The target is shikimate kinase from Bacteroidota.

Target sequence: MRRIILVGFMGCGKSTLGKKLASALDLPFLDSDEQIEMGVLLSVGEIFGTYGESRFREIETEYIASLFGEGEFVLATGGGMPCFNKNMERLNELGTTFYLERSPKELAHRLKHAKEQRPLLEGLSEDDLVKFIEQRLGEREEFYKQANFVLSRDEQKADTILEFIRLLQ

Starting minibinder sequence: MEYTDEEINKILKKLAKRRAKKFGIDYKEALFEIEEEFFEFAERKGLSPKEGIEKYENDIYFVYKDVKDD

The predicted pose of the binder on its target:
Amino acid sequence: MRRIILVGFMGCGKSTLGKKLASALDLPFLDSDEQIEMGVLLSVGEIFGTYGESRFREIETEYIASLFGEGEFVLATGGGMPCFNKNMERLNELGTTFYLERSPKELAHRLKHAKEQRPLLEGLSEDDLVKFIEQRLGEREEFYKQANFVLSRDEQKADTILEFIRLLQ
Amino acid sequence: MEYTDEEINKILKKLAKRRAKKFGIDYKEALFEIEEEFFEFAERKGLSPKEGIEKYENDIYFVYKDVKDD
């Protein structure tokens, strides 16, 4: 059963690659945050702001559990989903997981050249930006690296993921 | 309306201060939560940060309206 799950740090890529992959495989594309919002009828921001992080992480766990009864899909996860409540283990049981790995230096470089889209990083030197990203990614990377496949930037293509899936058959 | 990066950052920092106050959490942690939420919201909607910031703020406006800034 083809359940393909993308995990990774905040930024462009999971949803974009997930949509391309879903189209190539003729599978439904699911974005975990969007699906949660539809089910509870509140935005992620409203959930956090009303109930706090702990409740949102419980909702994420409930959402993962609901997917075991579903068919085939491509899932793009929220950046925090793998990192709480043993959810990375649940995702590995649910399907084939792919970590879209980017180094802190790559992320800092991209953010510096696309600065109009990264207000978090206003006023940071490039070295400070790398350190900031290193710290946040370091807190999460132990979970992301439990994925079945860790993909470098050059491997983050639909065709490459299809090849990895074929090797598991 | 076109927002500058500086205006977007000011909005996100304001929301983070309100979240930190509401839940009694560290400001830097609240800022990370808000920024991740916002940028992932924009990505899944196919919007740039400039296109998405007004909609993001409008979605959560009432959640924080009673939290006073310091």

All structures and binding changes here come from a computer model, not from laboratory measurement.

The first variant swaps binder I to F at position 8 and L to A at position 31, and comes out behind its parent, the starting design, in the prediction. I8, in helix 1, only grazes target P119, while L31, in helix 2, rests against target L120. Alanine may be too short to keep that hydrophobic contact, but the model cannot place the variant reliably.

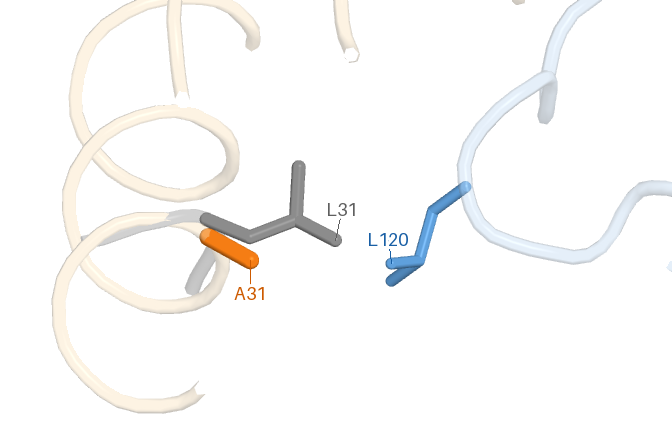
L to A at position 31 near target L120, overlaid on the parent's pose, with the old side chain gray, the new orange and the target blue. Throughout, dashed lines are the polar contacts of just the one model drawn; the discussion ignores those that don't recur across predictions.

Swapping F to E at position 39 and E to F at position 40 is computed to be strongly unfavorable. In the parent's helix 2, F39 lies against target R118 and P119. E40 touches target M10, pairs with target K14 and hydrogen-bonds to the target's G79 backbone. Exchanging ring and charge plausibly mismatches both sites, though no dependable structure emerges.

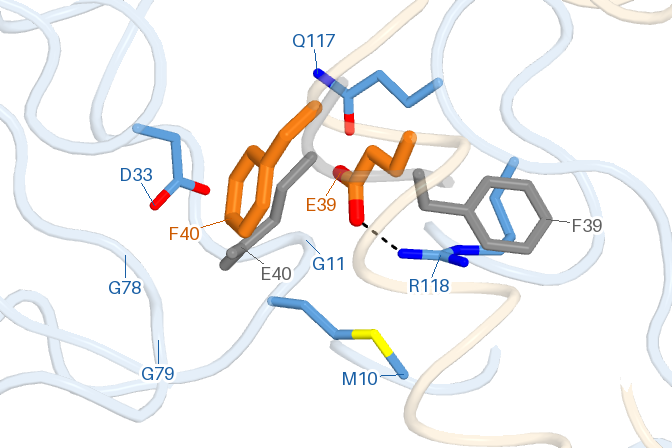
The swaps at positions 39 and 40, with target M10, G79 and R118.

With E to H at position 43 and P to Y at position 49, the binder is less likely to bind, by the model. E43 skims the target's G11 to S15 stretch, and P49, in helix 3, meets target Q117. The aromatic rings may fit poorly, but their placement is uncertain.

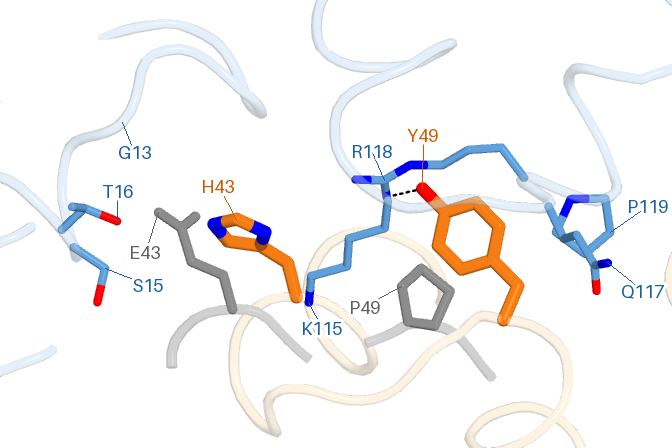
The swaps at positions 43 and 49, with target G13, S15 and Q117.

A variant combining D to M at position 5, K to Y at position 28, R to E at position 44 and I to R at position 60 comes out far behind in the prediction. Binder R44 forms salt bridges with target D33 and E37, so glutamate there would probably be repelled. With four swaps and no trustworthy pose, that is only one candidate cause.

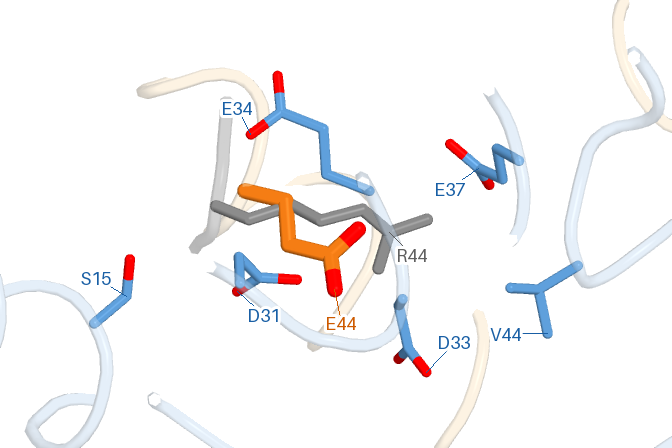
R to E at position 44, overlaid on the parent's pose, with target D33, E34 and E37.

Changing I to M at position 8, E to Q at position 36, P to Y at position 49 and D to A at position 59 is computed to be unfavorable. Binder E36 touches target M10 and forms a salt bridge with target R140. Glutamine keeps the shape but lacks the charge, which may contribute, though the complex is unresolved and the swaps cannot be separated.

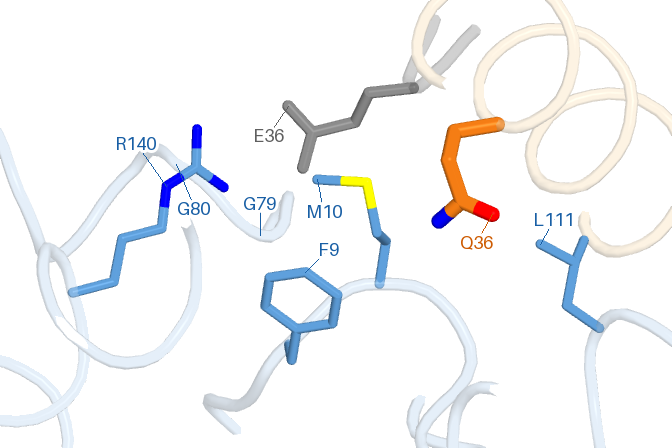
E to Q at position 36, with target M10 and R140.

The single swap E to L at position 40 leaves the binder much less likely to bind, by the model, which finds no convincing placement. Leucine can neither pair with target K14 nor hydrogen-bond to target G79. In this parent, those interactions seem to outweigh any repulsion between binder E40 and target D33.

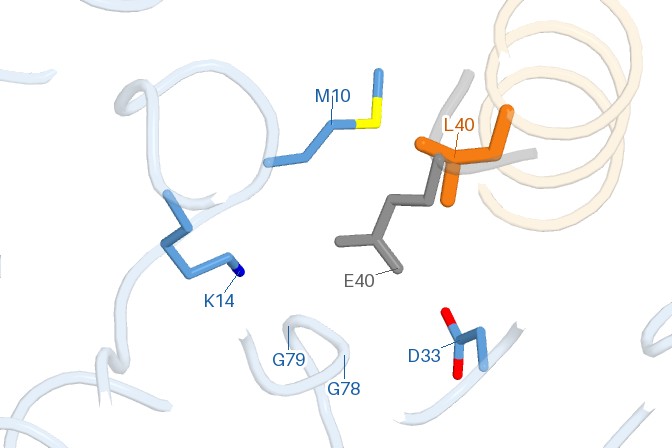
E to L at position 40, with target K14, D33 and G79.

Swapping D to Y at position 5 and I to K at position 60 comes out far behind in the prediction. Binder D5 hardly reaches the target, whereas I60 sits against target G45 and E46. Lysine may suit that close packing poorly despite the nearby acid, but there is no reliable structure, and the tyrosine could also be responsible.

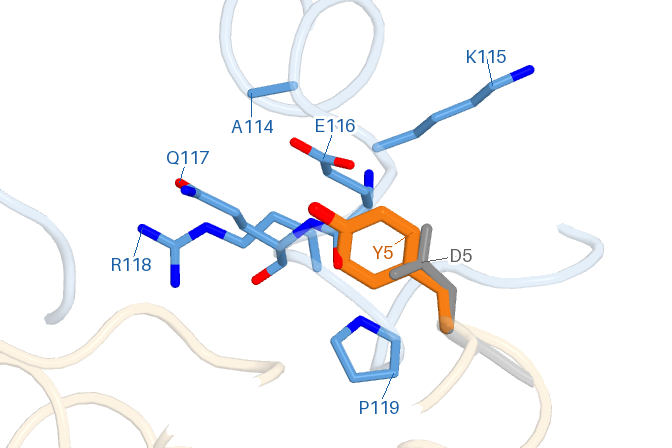
D to Y at position 5, overlaid on the parent's pose, with target E116, Q117 and P119.

Together, N to Y at position 9, E to W at position 29, E to V at position 35 and E to S at position 43 are computed to be unfavorable. The parent's N9 hydrogen-bonds to target E122, its E29 pairs with target R136, and its E35 touches target L120. Tryptophan cannot keep the salt bridge, but the uncertain pose leaves the cause open.

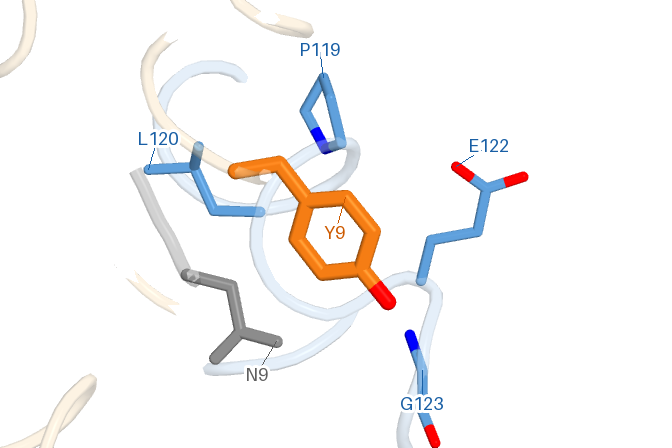
N to Y at position 9, with target P119 and E122.

The variant with L to A at position 12 and I to V at position 60 comes out about level in the prediction, so the parent stays. Binder V60 keeps target G45 but loses target E46. Meanwhile, binder A12 and F38 settle against target L120. A smaller hydrophobic residue seems tolerable at position 60, perhaps helped by these new contacts.

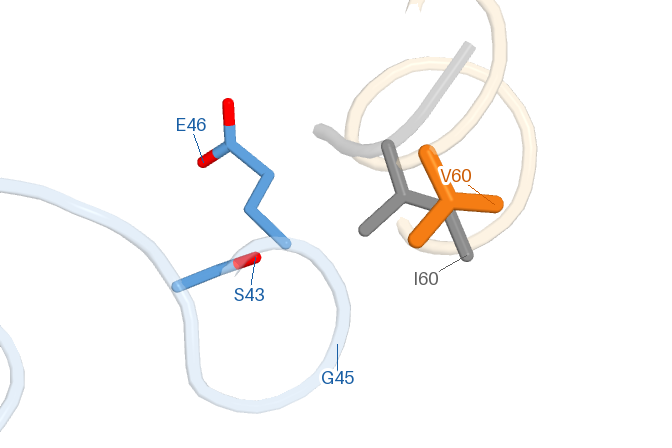
I to V at position 60, with target S43, G45 and E46.

Swapping K to G at position 22 and E to S at position 36 makes the design less likely to bind, by the model. Binder G22 loses lysine's hydrogen bond to the target's G49 backbone, and S36 keeps target M10 but loses the bridge to target R140. The binder shifts, and its R19 and F23 leave target F48. New contacts from binder K28 apparently do not compensate.

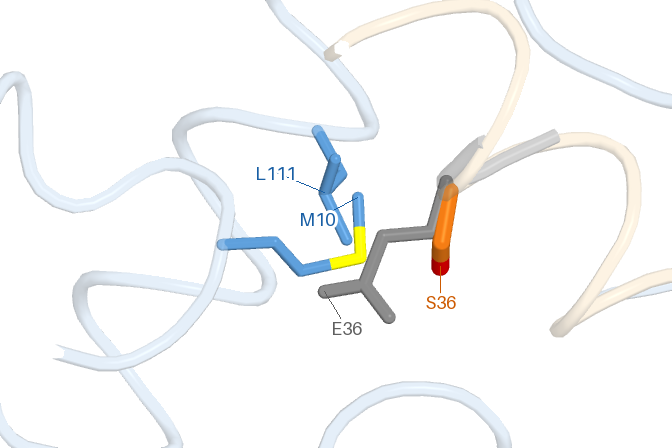
E to S at position 36, with the parent overlaid on the variant's pose beside target M10 and L111.

On its own, N to D at position 9 comes out ahead in the prediction, and this variant becomes the parent. Binder N9 touches target P119 and hydrogen-bonds to target E122, whereas D9 has no persistent partner. The contacts do not explain the gain.

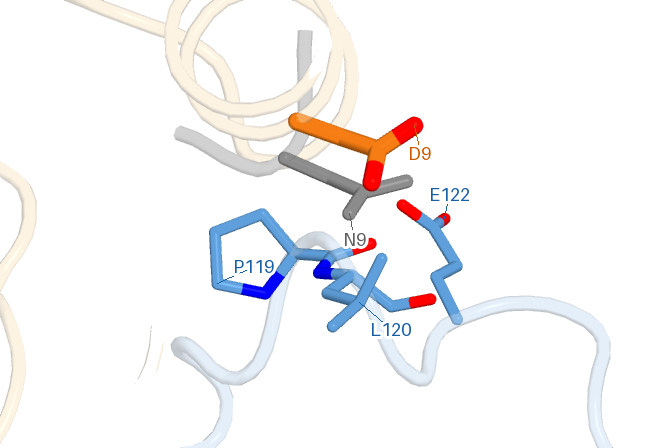
N to D at position 9, with target P119, L120 and E122.

Combining E to W at position 6, L to F at position 31, E to H at position 36 and R to P at position 44 is computed to be strongly unfavorable. The swaps remove the binder's charged partners for target R140, D33 and E37, and proline may disrupt helix 2. Either could matter, but the model settles on no clear arrangement.

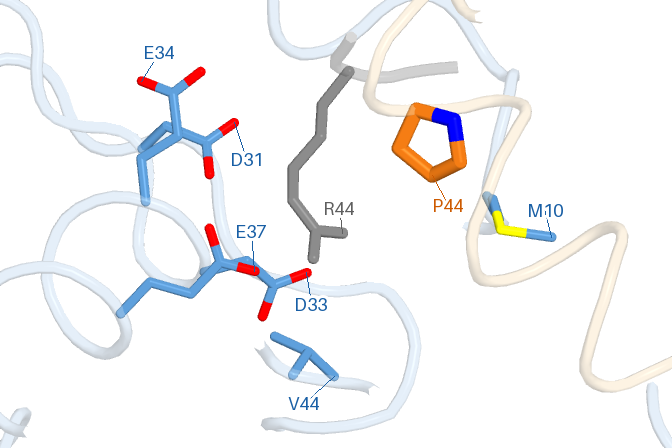
R to P at position 44, with target D33, E34 and E37.

With F to L at position 23 and E to Q at position 33, the binder is more likely to bind, by the model, and both swaps are kept. L23, in helix 1, retains target G49 but gives up target Y51 and G52. Q33 stays against target F48 without placing a negative charge beside target E53. That relief may help, although binder E29 now approaches the same acid. Binder R19 also gains a hydrogen bond to the target's G45 backbone.

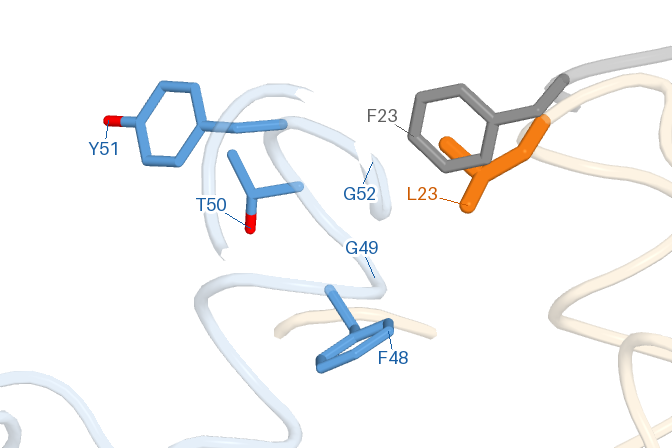
F to L at position 23, with target G49, Y51 and G52.

A variant carrying E to K at position 6, F to D at position 32, E to I at position 35 and F to Y at position 39 comes out ahead in the prediction and becomes the parent. Binder K6 makes no lasting contact, and D32 keeps only target F132 from phenylalanine's broad footprint. As the pose shifts, I35 meets target F132, and Y39 lies against target M10, L111 and L129. Binder E36 takes over target R136 from binder E29, while binder E40 loses target K14. A closer fit to the hydrophobic patch may explain the gain, but no swap is isolated.

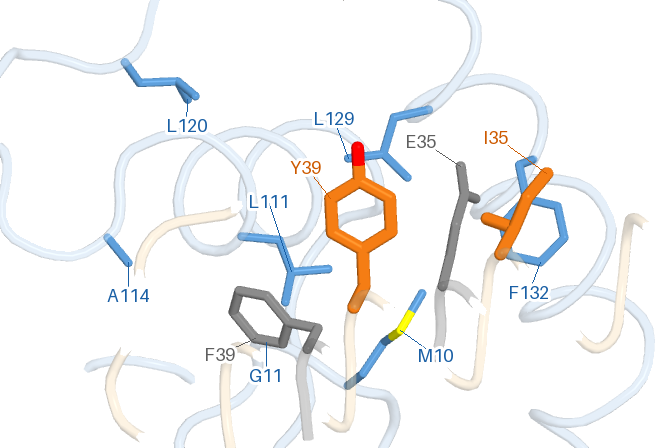
The swaps at positions 35 and 39, with target M10, L111, L129 and F132.

Swapping K to R at position 28, I to R at position 35, E to L at position 40 and S to E at position 48 is computed to be roughly neutral, and none is kept. Binder R35 still touches target F132 and L40 still touches target M10, while binder R44 loses target D33. Leucine at position 40 was very costly earlier. It may matter less now that the bridge to target K14 is already gone, or the other swaps may compensate.

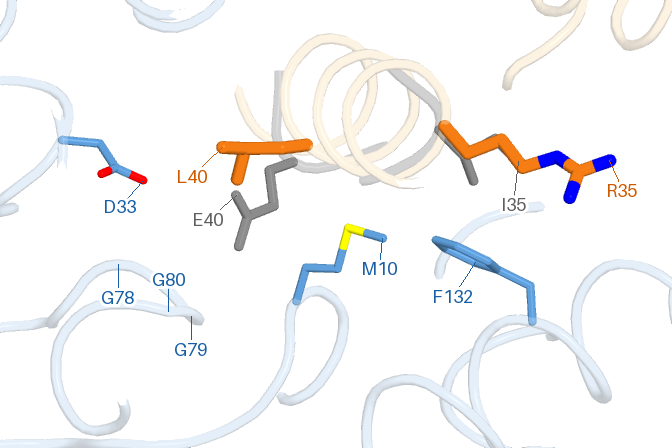
The swaps at positions 35 and 40, with target M10, G79 and F132.

The lone swap E to L at position 37 makes the design far less likely to bind, by the model. Binder E37 lies against target F48, a neighbor that might seem to suit leucine, yet no credible complex results. That contact does not account for so large a loss.

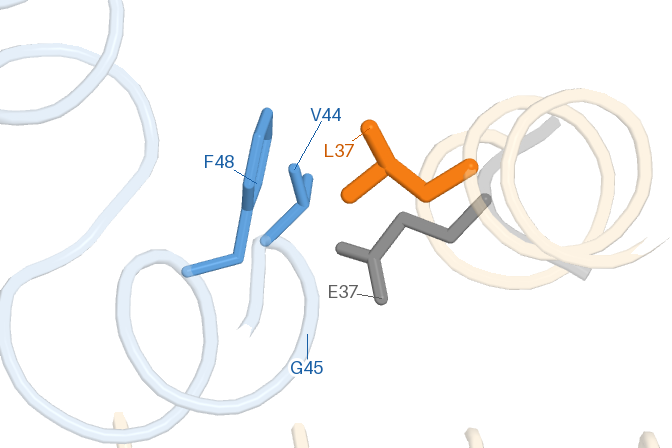
E to L at position 37, overlaid on the parent's pose, with target V44, G45 and F48.

Changing K to R at position 14, D to E at position 59 and I to L at position 60 comes out ahead in the prediction, and all three are kept. Binder R14 has no regular target contact. In helix 3, the longer E59 keeps the hydrogen bond to target S43 and adds packing there, while L60 reaches target E46 as well as G45. A snugger fit along this edge is a plausible reason.

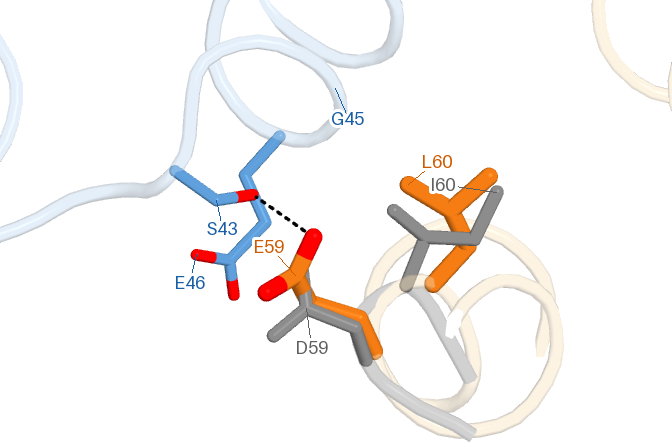
The swaps at positions 59 and 60, with target S43, G45 and E46.

This variant is the best overall, far ahead of the starting design in the prediction, with a confidently modelled interface.

Final sequence: MEYTDKEIDKILKRLAKRRAKKLGIDYKEALDQIIEEFYEFAERKGLSPKEGIEKYENELYFVYKDVKDD

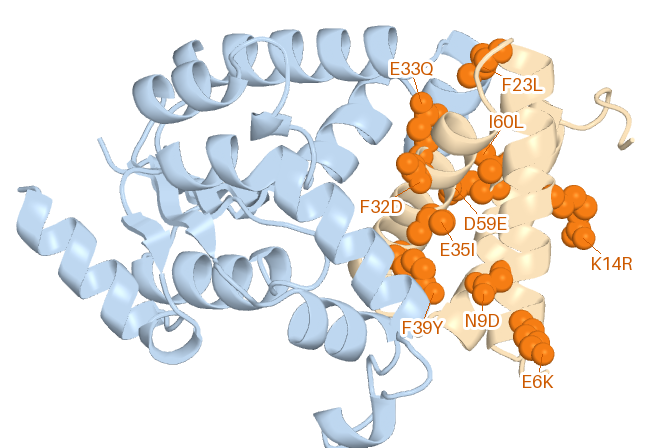
The final complex, with the target pale blue, the binder pale orange and side chains that differ from the start as orange spheres.

The predictions favor a binder whose helix 2 combines complementary charges with hydrophobic packing. Acidic E36 faces target R136 and R140, and basic R44 faces target D33 and E37. An aromatic residue at position 39 covers target M10, L111 and L129, while position 35 offers a hydrocarbon surface to target F132. Binder R19, Q33 and E37 surround target F48, and E40 hydrogen-bonds to the target's G79 backbone. On helix 3, the favored design has a hydrogen-bonding side chain at position 59 and an aliphatic one at position 60. On helix 1, aspartate is preferred to asparagine at position 9, for unclear reasons.

The clearest swaps to avoid are leucine at position 37, and leucine at position 40 while that glutamate pairs with target K14. Combined swaps also argue, less directly, against losing the charge at position 36 or 44, putting tyrosine at position 49, or placing a basic residue at position 60.